Changing a nanobody against a DUF7683 protein

The target is a DUF7683 domain-containing protein from Bacteroidota, possibly just one domain of it.

Target sequence: METEVQRLISWFDKETDSLISEYNIEVLISLDELKTIFDPYPDDPLMYMVYDISPEIGVSLNKYFPFSFDFEKYSYQLDCFTAGT

Starting nanobody (VHH) sequence: QVQLQESGGGLVQAGGSLRLSCAASGRTFRLYNMGWFRQAPGKEREFVAAIDWSGDSTYDADSVKGRFAISRDNAKNTVYLQMNSLKPEDTAVYYCAAARLDITLLIRGIANYWGQGTQVTVSS

Structure prediction before any mutation:
């Protein structure tokens, strides 16, 4: 049961809504740090739901790791999944 | 991005039937395990039924076993809940949920996306 979710950034083409790619950030930023940036929904204290990444949030994330955002072309989300084995 | 919209709720007499639909917008519906939950006023949200991404495995809460059936149509990006032999205690807001998480987490009420809910009212 303690198999952990892995957190990632997913981004999508704004015109087609097609998934472009995913970037696993599990080892780059902790859940506690994510909570300070995203301010989780009251009913989602462990951040299992999907959260949109605004340009302001992107700046905050870049304090922890480098990542090239292009908000003109793409929409970005923080997501999580359980890795398949 | 996935967005979930429930429909098919309403008022029905006890012993009647109702079919709920959950339309998923977006591109990757077939990657997601899907579930139905319900919440009556003043109660905790409870699990009703779940179906894995392939459609091969389904799970039902004991309270609805034999009366409700979950199914999915991946071509239409839609999940259904067929509700038969309805009872007044089935009255609740019914929520659709989607998870790219282990199905055991979904059954516990942990999901990536949630719908806004549809009201089902069963009168005696």
């Amino acid at each position: 049961m303690e198999t952990e979710v892995q957190r990632l950034i997913s981004w999508f083409d704004k015109e087609t809504d097609s998934l472009i790619s995913e970037y696993n950030i599990e080892v780059l930023i902790s859940l506690d740090e994510l909570k300070t940036i995203f301010d989780p929904y009251p009913d989602d204290p462990l951040m299992y739901m999907v959260y949109d990444i605004s340009p302001e949030i992107g700046v905050s994330l870049n304090k922890y790791f480098p990542f090239s955002f292009d908000f003109e072309k793409y929409s970005y989300q923080l997501d999580c999944f359980t890795a398949g084995t | 991005q996935v967005q979930l919209q429930e429909s098919g709720g309403g008022l029905v007499q006890a012993g009647g039937s109702l079919r709920l639909s959950c339309a998923a917008s977006g591109r990757t519906f077939r990657l997601y395990n899907m579930g139905w939950f319900r919440q009556a006023p003043g109660k905790e949200r409870e699990f009703v039924a779940a179906i894995d991404w392939s459609g091969d495995s389904t799970y039902d809460a004991d309270s609805v076993k034999g009366r409700f059936a979950i199914s999915r149509d991946n071509a239409k990006n839609t999940v259904y809940l067929q509700m038969n032999s309805l009872k007044p205690e089935d009255t609740a807001v019914y929520y659709c949920a989607a998870a790219r998480l282990d199905i055991t987490l979904l059954i516990r009420g942990i999901a990536n996306y949630w719908g806004q809910g549809t009201q089902v009212t069963v009168s005696s």

The target's site combines strand residues, including Phe12, Glu22 and Cys80 to Thr82, with loop residues, including Thr3, Ser18, Leu19 and Tyr48 to Val50. Numbering is sequential along each chain and follows no antibody scheme. Every structure and verdict here reflects a computed view of the interface, with nothing measured in a laboratory.

Each mutant alters the current lead, the best binder so far, initially the starting nanobody. Binder position 27 lies in the CDR1 loop, and all other changed positions lie in CDR3.

1. Problem: Classify the effect of arginine 100 to leucine on binding as increased, decreased or unchanged. Solution: Decreased, by prediction. Arg100 forms a salt bridge with target Glu22, rests against Phe81 and pairs backbones with Thr82. The mutant cannot be placed reliably, perhaps because leucine lacks the charge to pair with Glu22.

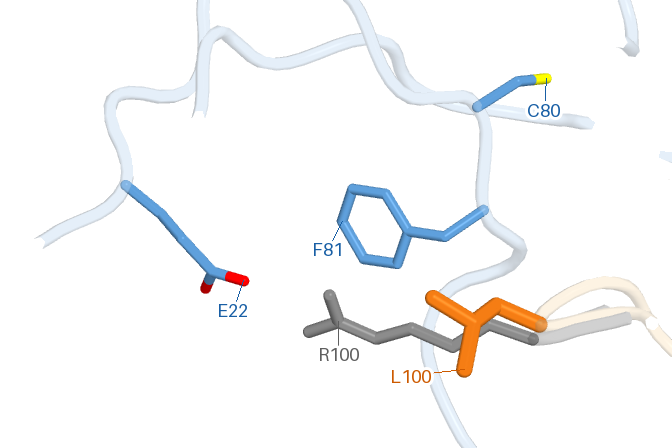
Arginine 100 to leucine, with the old side chain gray, the new one orange, and target Glu22, Cys80 and Phe81 blue. Only one of the repeated predictions is pictured each time, with dashes for its possible hydrogen bonds; the discussion ignores those that don't recur across predictions.

2. Problem: Does the leucine 101 to glutamate mutant hold the target more tightly? Solution: Seemingly not; its predicted grip loosens greatly. Leu101 lies against target Cys80 and Phe81, whereas the mutant finds no dependable position. This nonpolar patch probably tolerates a charge poorly.

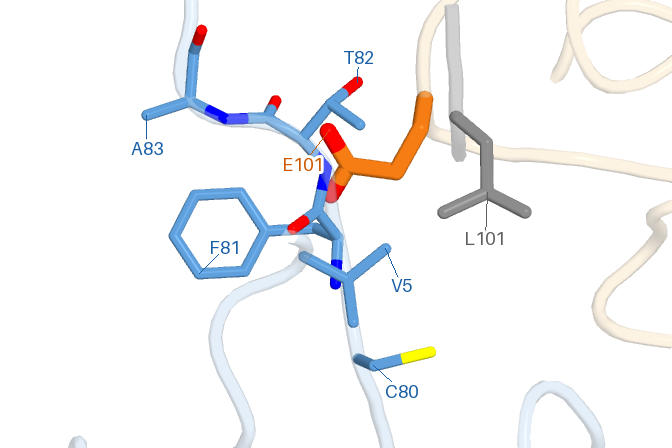
Leucine 101 to glutamate, overlaid on the lead's pose near target Cys80 and Phe81.

3. Problem: What happens to affinity when arginine 108 to lysine is introduced? Solution: Predicted affinity holds about steady, and the lead keeps arginine. Both residues are positive, and neither touches the target consistently.

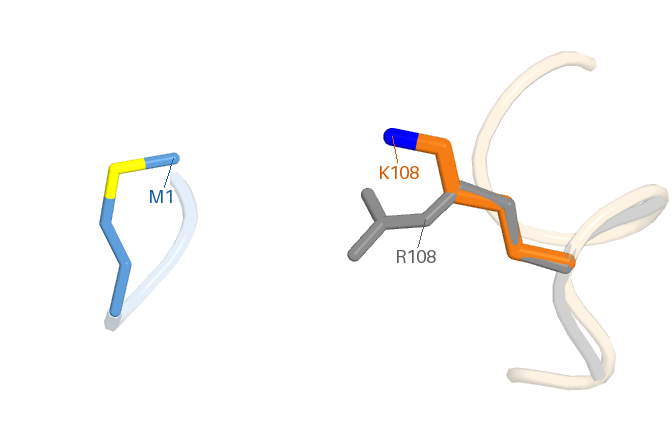
Arginine 108 to lysine, with target Met1.

4. Problem: What's the likely effect of isoleucine 110 to methionine? Solution: A predicted gain in binding, making this the current lead. Both residues sit against target Tyr48, and binder Leu101 now meets that tyrosine too. Flexible, unbranched methionine may let the loop settle better around the ring.

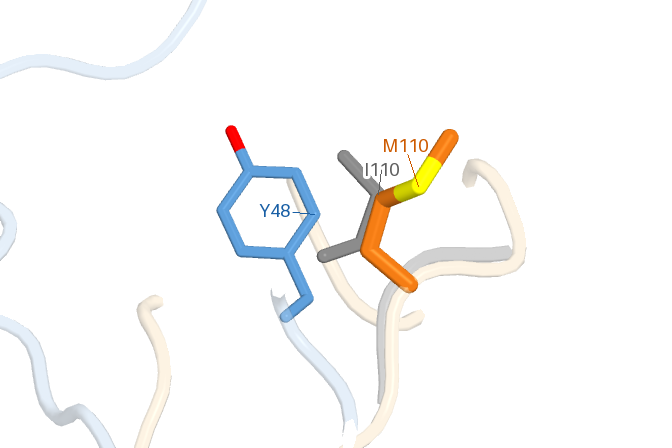
Isoleucine 110 to methionine, beside target Tyr48.

5. Problem: If we change aspartate 102 to glutamate, leucine 105 to glycine and leucine 106 to glycine, do we lose affinity? Solution: Yes, predicted affinity falls steeply. In the lead, Asp102 touches target Thr82 and hydrogen-bonds to it through its own backbone. Leu105 grazes target Met1, Tyr48 and Thr82, and Leu106 has no lasting contact. No trustworthy arrangement emerges for the mutant. The longer acid or a floppier loop could be responsible, but these effects cannot be separated.

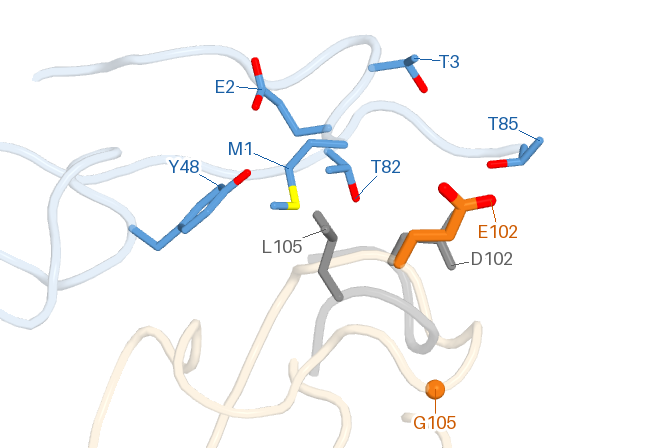
Aspartate 102 to glutamate and leucine 105 to glycine, overlaid on the lead's pose near target Thr3, Tyr48 and Thr82.

6. Problem: Is combining arginine 27 to aspartate, leucine 101 to isoleucine and leucine 105 to glycine an upgrade or a downgrade for binding? Solution: A large predicted upgrade, and all three changes enter the current lead. Where Arg27 has no stable partner, Asp27 touches and hydrogen-bonds to target Ser18. Ile101 keeps target Tyr48 and Cys80 but trades Phe81 and Thr82 for Val5. Gly105 replaces leucine's glancing contacts with a backbone hydrogen bond to target Thr3, possibly because losing the side chain allows a closer approach. Binder Asp102 and Met110 also reach Thr3, and binder Thr28 meets target Leu19. No single change can take the credit.

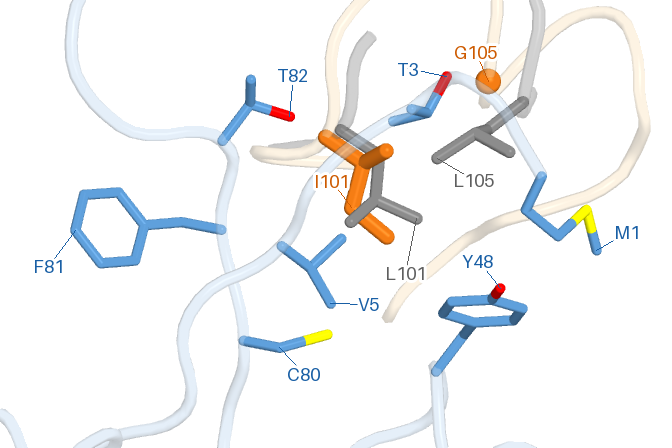
Leucine 101 to isoleucine and leucine 105 to glycine, with target Thr3, Val5, Tyr48 and Cys80.

7. Problem: Classify the effect of leucine 106 to phenylalanine on binding as increased, decreased or unchanged. Solution: Increased, as computed, so Phe106 joins the current lead. Neither residue contacts the target steadily. Binder Ile101 loses target Tyr48 and Cys80, and binder Asn112 loses a hydrogen bond to target Asp79, so the contacts do not explain the gain.

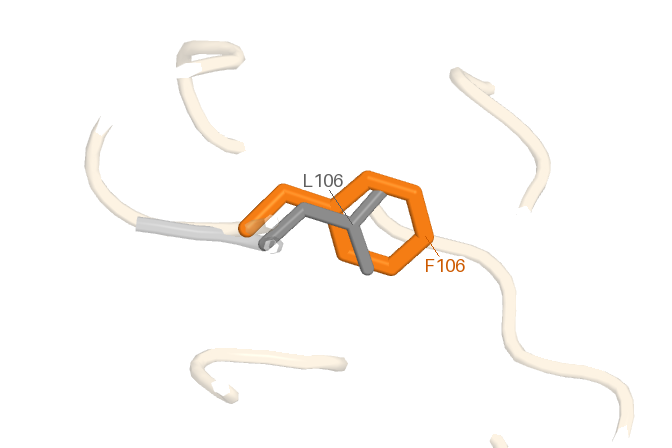
Leucine 106 to phenylalanine, with no target residue near enough to draw.

8. Problem: Does the asparagine 112 to serine mutant hold the target more tightly? Solution: Seemingly not; its modelled grip loosens sharply. Asparagine's side chain hydrogen-bonds to the backbone of target Tyr48 and Cys80. Serine keeps the backbone pairing with target Val50 but loses both those bonds, probably for lack of reach. New contacts, including a serine bond to target Asp79, do not compensate.

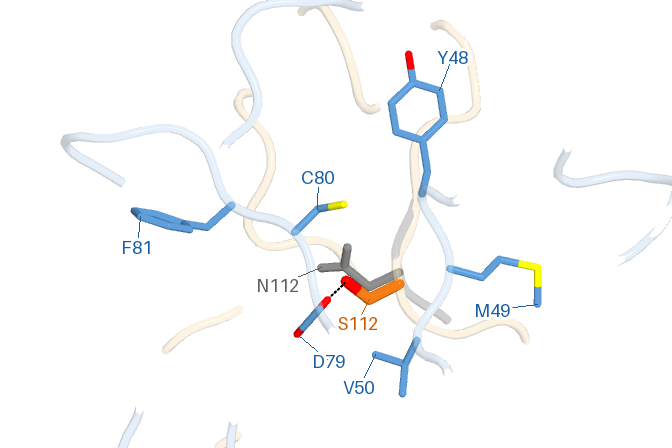
Asparagine 112 to serine, with target Tyr48, Val50, Asp79 and Cys80.

9. Problem: What happens to affinity when arginine 100 to proline is introduced? Solution: Predicted affinity falls greatly. Arg100 engages target Glu22, Phe81, Thr82 and, in this lead, Thr85, while the mutant's placement is uncertain. Proline lacks both the charge and a backbone NH, and may also distort the loop.

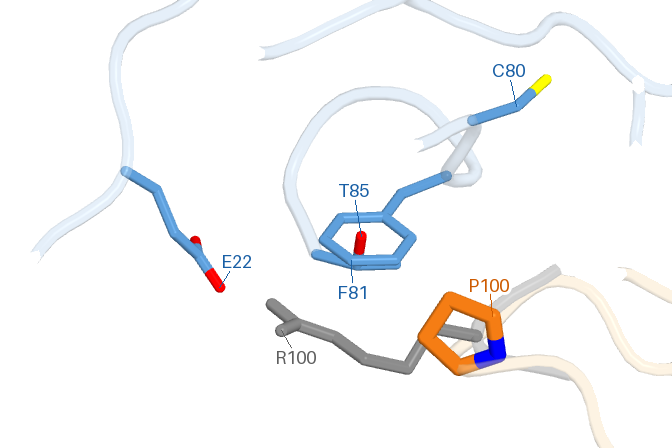
Arginine 100 to proline, overlaid on the lead's pose near target Glu22, Phe81 and Thr85.

10. Problem: What's the likely effect of aspartate 102 to arginine? Solution: A large loss in predicted binding. Asp102 touches and hydrogen-bonds to target Thr3 and Thr82, but the mutant has no convincing fit. A long, positive side chain probably cannot replace a short hydrogen-bond acceptor between these threonines.

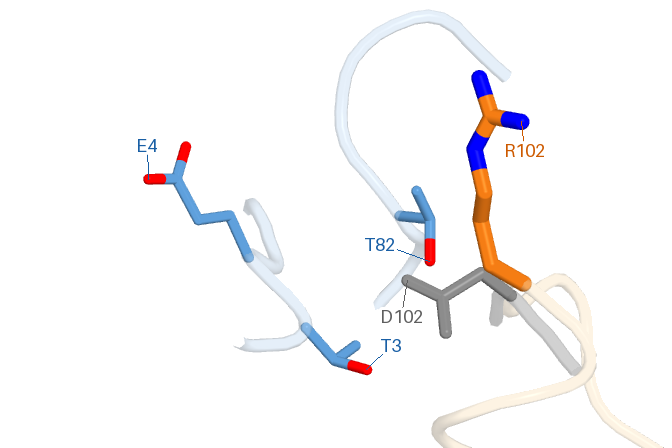
Aspartate 102 to arginine, overlaid on the lead's pose near target Thr3, Glu4 and Thr82.

11. Problem: If we change aspartate 102 to tyrosine, do we lose affinity? Solution: Yes, computed affinity falls heavily. Tyrosine preserves aspartate's contacts with target Thr82 but loses those with Thr3, and binder Gly105 loses its Thr3 bond too. The bulky ring may push that target segment away.

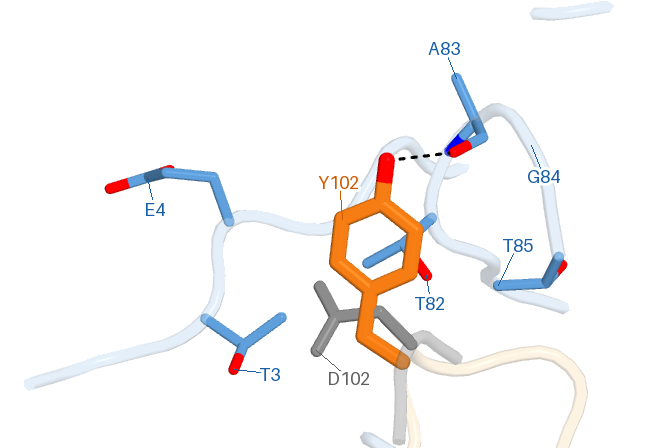
Aspartate 102 to tyrosine, with target Thr3 and Thr82.

12. Problem: Is combining aspartate 27 to arginine, isoleucine 101 to leucine and methionine 110 to isoleucine an upgrade or a downgrade for binding? Solution: A large predicted downgrade. Position 27 gives up target Ser18 and only brushes Asp17, while position 110 keeps target Tyr48 but loses Thr3. Leu101 adds target Cys80 and Thr82 to Phe81, yet binder Gln1 and Thr28 lose their packing, and Asp102 its Thr3 bond. These three returns to starting residues matter as a group, though their individual shares are unknown.

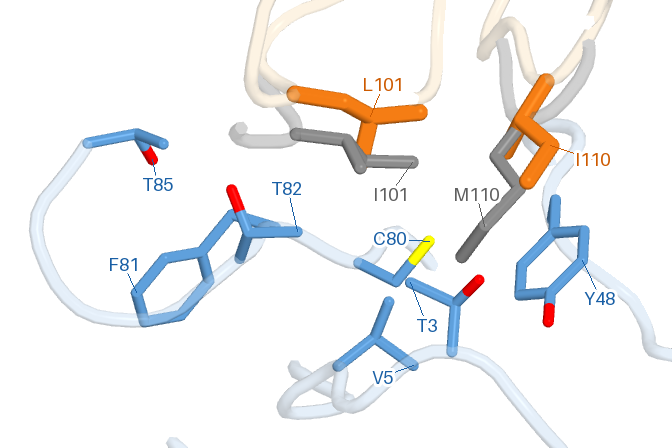
Isoleucine 101 to leucine and methionine 110 to isoleucine, with target Thr3, Tyr48 and Phe81.

13. Problem: Classify the effect of glycine 105 to aspartate on binding as increased, decreased or unchanged. Solution: Decreased, as modelled. Aspartate touches and hydrogen-bonds to target Thr3, but glycine's backbone bond to it disappears, as does the bond from binder Asp102. The two acids may compete for one threonine.

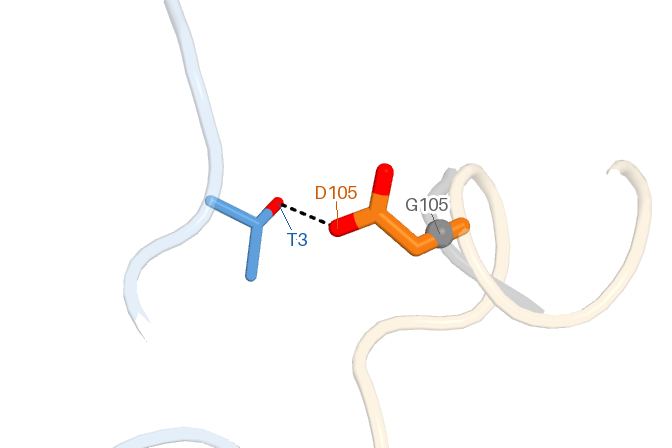
Glycine 105 to aspartate, beside target Thr3.

14. Problem: Does the asparagine 112 to glutamine mutant hold the target more tightly? Solution: Seemingly not; its predicted grip is far looser. Glutamine retains the bonds to target Tyr48 and Val50 and leans on Val50, but misses the backbone of Cys80. Together with the serine mutant, this suggests that bridging Tyr48 and Cys80 takes an amide of asparagine's length.

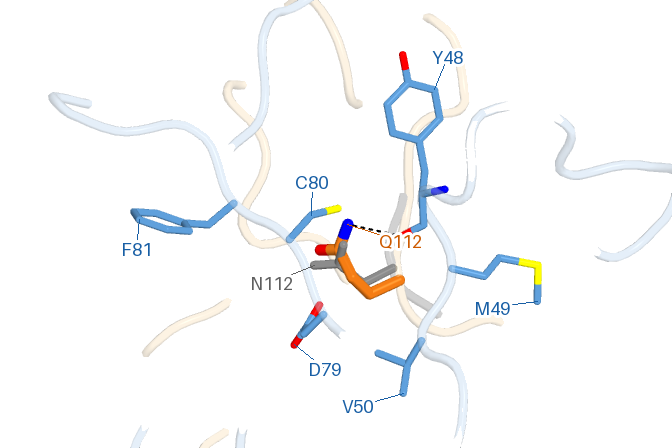
Asparagine 112 to glutamine, with target Tyr48, Val50 and Cys80.

15. Problem: What happens to affinity with aspartate 27 to asparagine, arginine 100 to asparagine and isoleucine 101 to valine? Solution: Predicted affinity falls sharply. The lead's residues contact target Ser18, Glu22 and Phe81 respectively, among others, and the mutant yields no reliable complex. Losing the salt bridge is a plausible cause, given the other Arg100 mutants, but it is not isolated here.

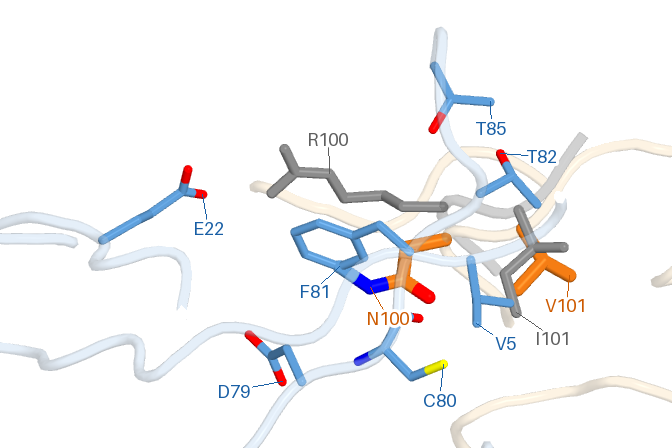
Arginine 100 to asparagine and isoleucine 101 to valine, overlaid on the lead's pose near target Glu22 and Phe81.

16. Problem: What's the likely effect of combining aspartate 27 to tyrosine, isoleucine 101 to valine and methionine 110 to leucine? Solution: A large predicted loss in binding. In the lead, Asp27 meets target Ser18, Ile101 meets Phe81, and Met110 spans Thr3 and Tyr48. The mutant's position is too uncertain to reveal new contacts. Extra bulk at 27 or shorter reach at 101 and 110 could contribute.

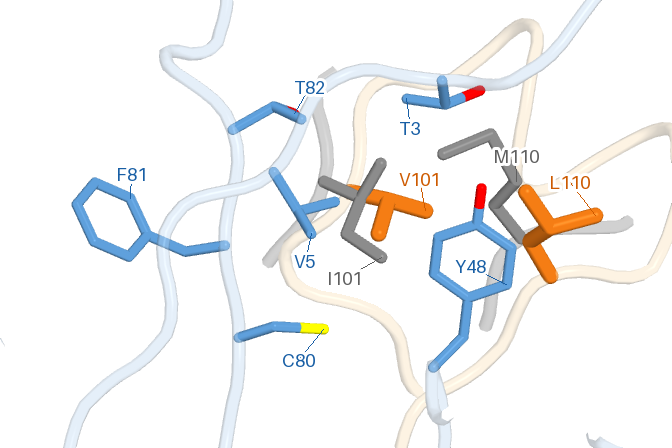
Isoleucine 101 to valine and methionine 110 to leucine, overlaid on the lead's pose near target Thr3, Tyr48 and Phe81.

17. Problem: If we change glycine 105 to glutamate, do we lose affinity? Solution: Yes, modelled affinity falls greatly. Glutamate rests against target Thr3 without glycine's backbone bond, while binder Asp102 loses its bond to Thr3 and Met110 its packing there. As with aspartate, added bulk or negative charge may disturb this cluster.

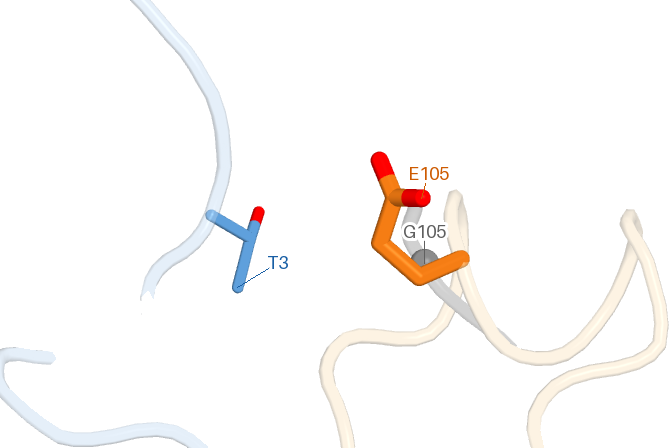
Glycine 105 to glutamate, beside target Thr3.

The best design overall is mutant 7, which carries Asp27, Ile101, Gly105, Phe106 and Met110. Its interface is confidently modelled, and its predicted binding is far better than the starting nanobody's.

Final sequence: QVQLQESGGGLVQAGGSLRLSCAASGDTFRLYNMGWFRQAPGKEREFVAAIDWSGDSTYDADSVKGRFAISRDNAKNTVYLQMNSLKPEDTAVYYCAAARIDITGFIRGMANYWGQGTQVTVSS

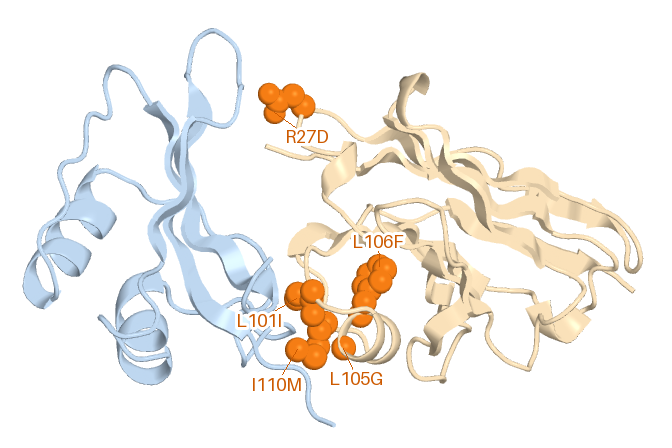
The final complex, with the target pale blue, the binder pale orange and side chains that differ from the start as orange spheres.

The predictions favor an interface carried mainly by the binder's CDR3. They prefer a long, positive Arg100 against target Glu22 and Phe81, and the short amide of Asn112 bridging the target backbone at Tyr48 and Cys80. Around target Thr3, they favor the short acid Asp102, glycine at 105 and a flexible, nonpolar Met110 that also reaches Tyr48. Binder position 101 seems to need a nonpolar side chain beside target Phe81. Binder Asp27, facing target Ser18, is supported only in combination with other changes, and Phe106 helps for unexplained reasons. Binder Gln1, Tyr113 and Trp114 add untested packing on target Phe12, Val50 and Met49.

The predictions disfavor removing the binder's charge at 100, placing an acid at 101 or 105, enlarging 102, and either shortening or lengthening 112.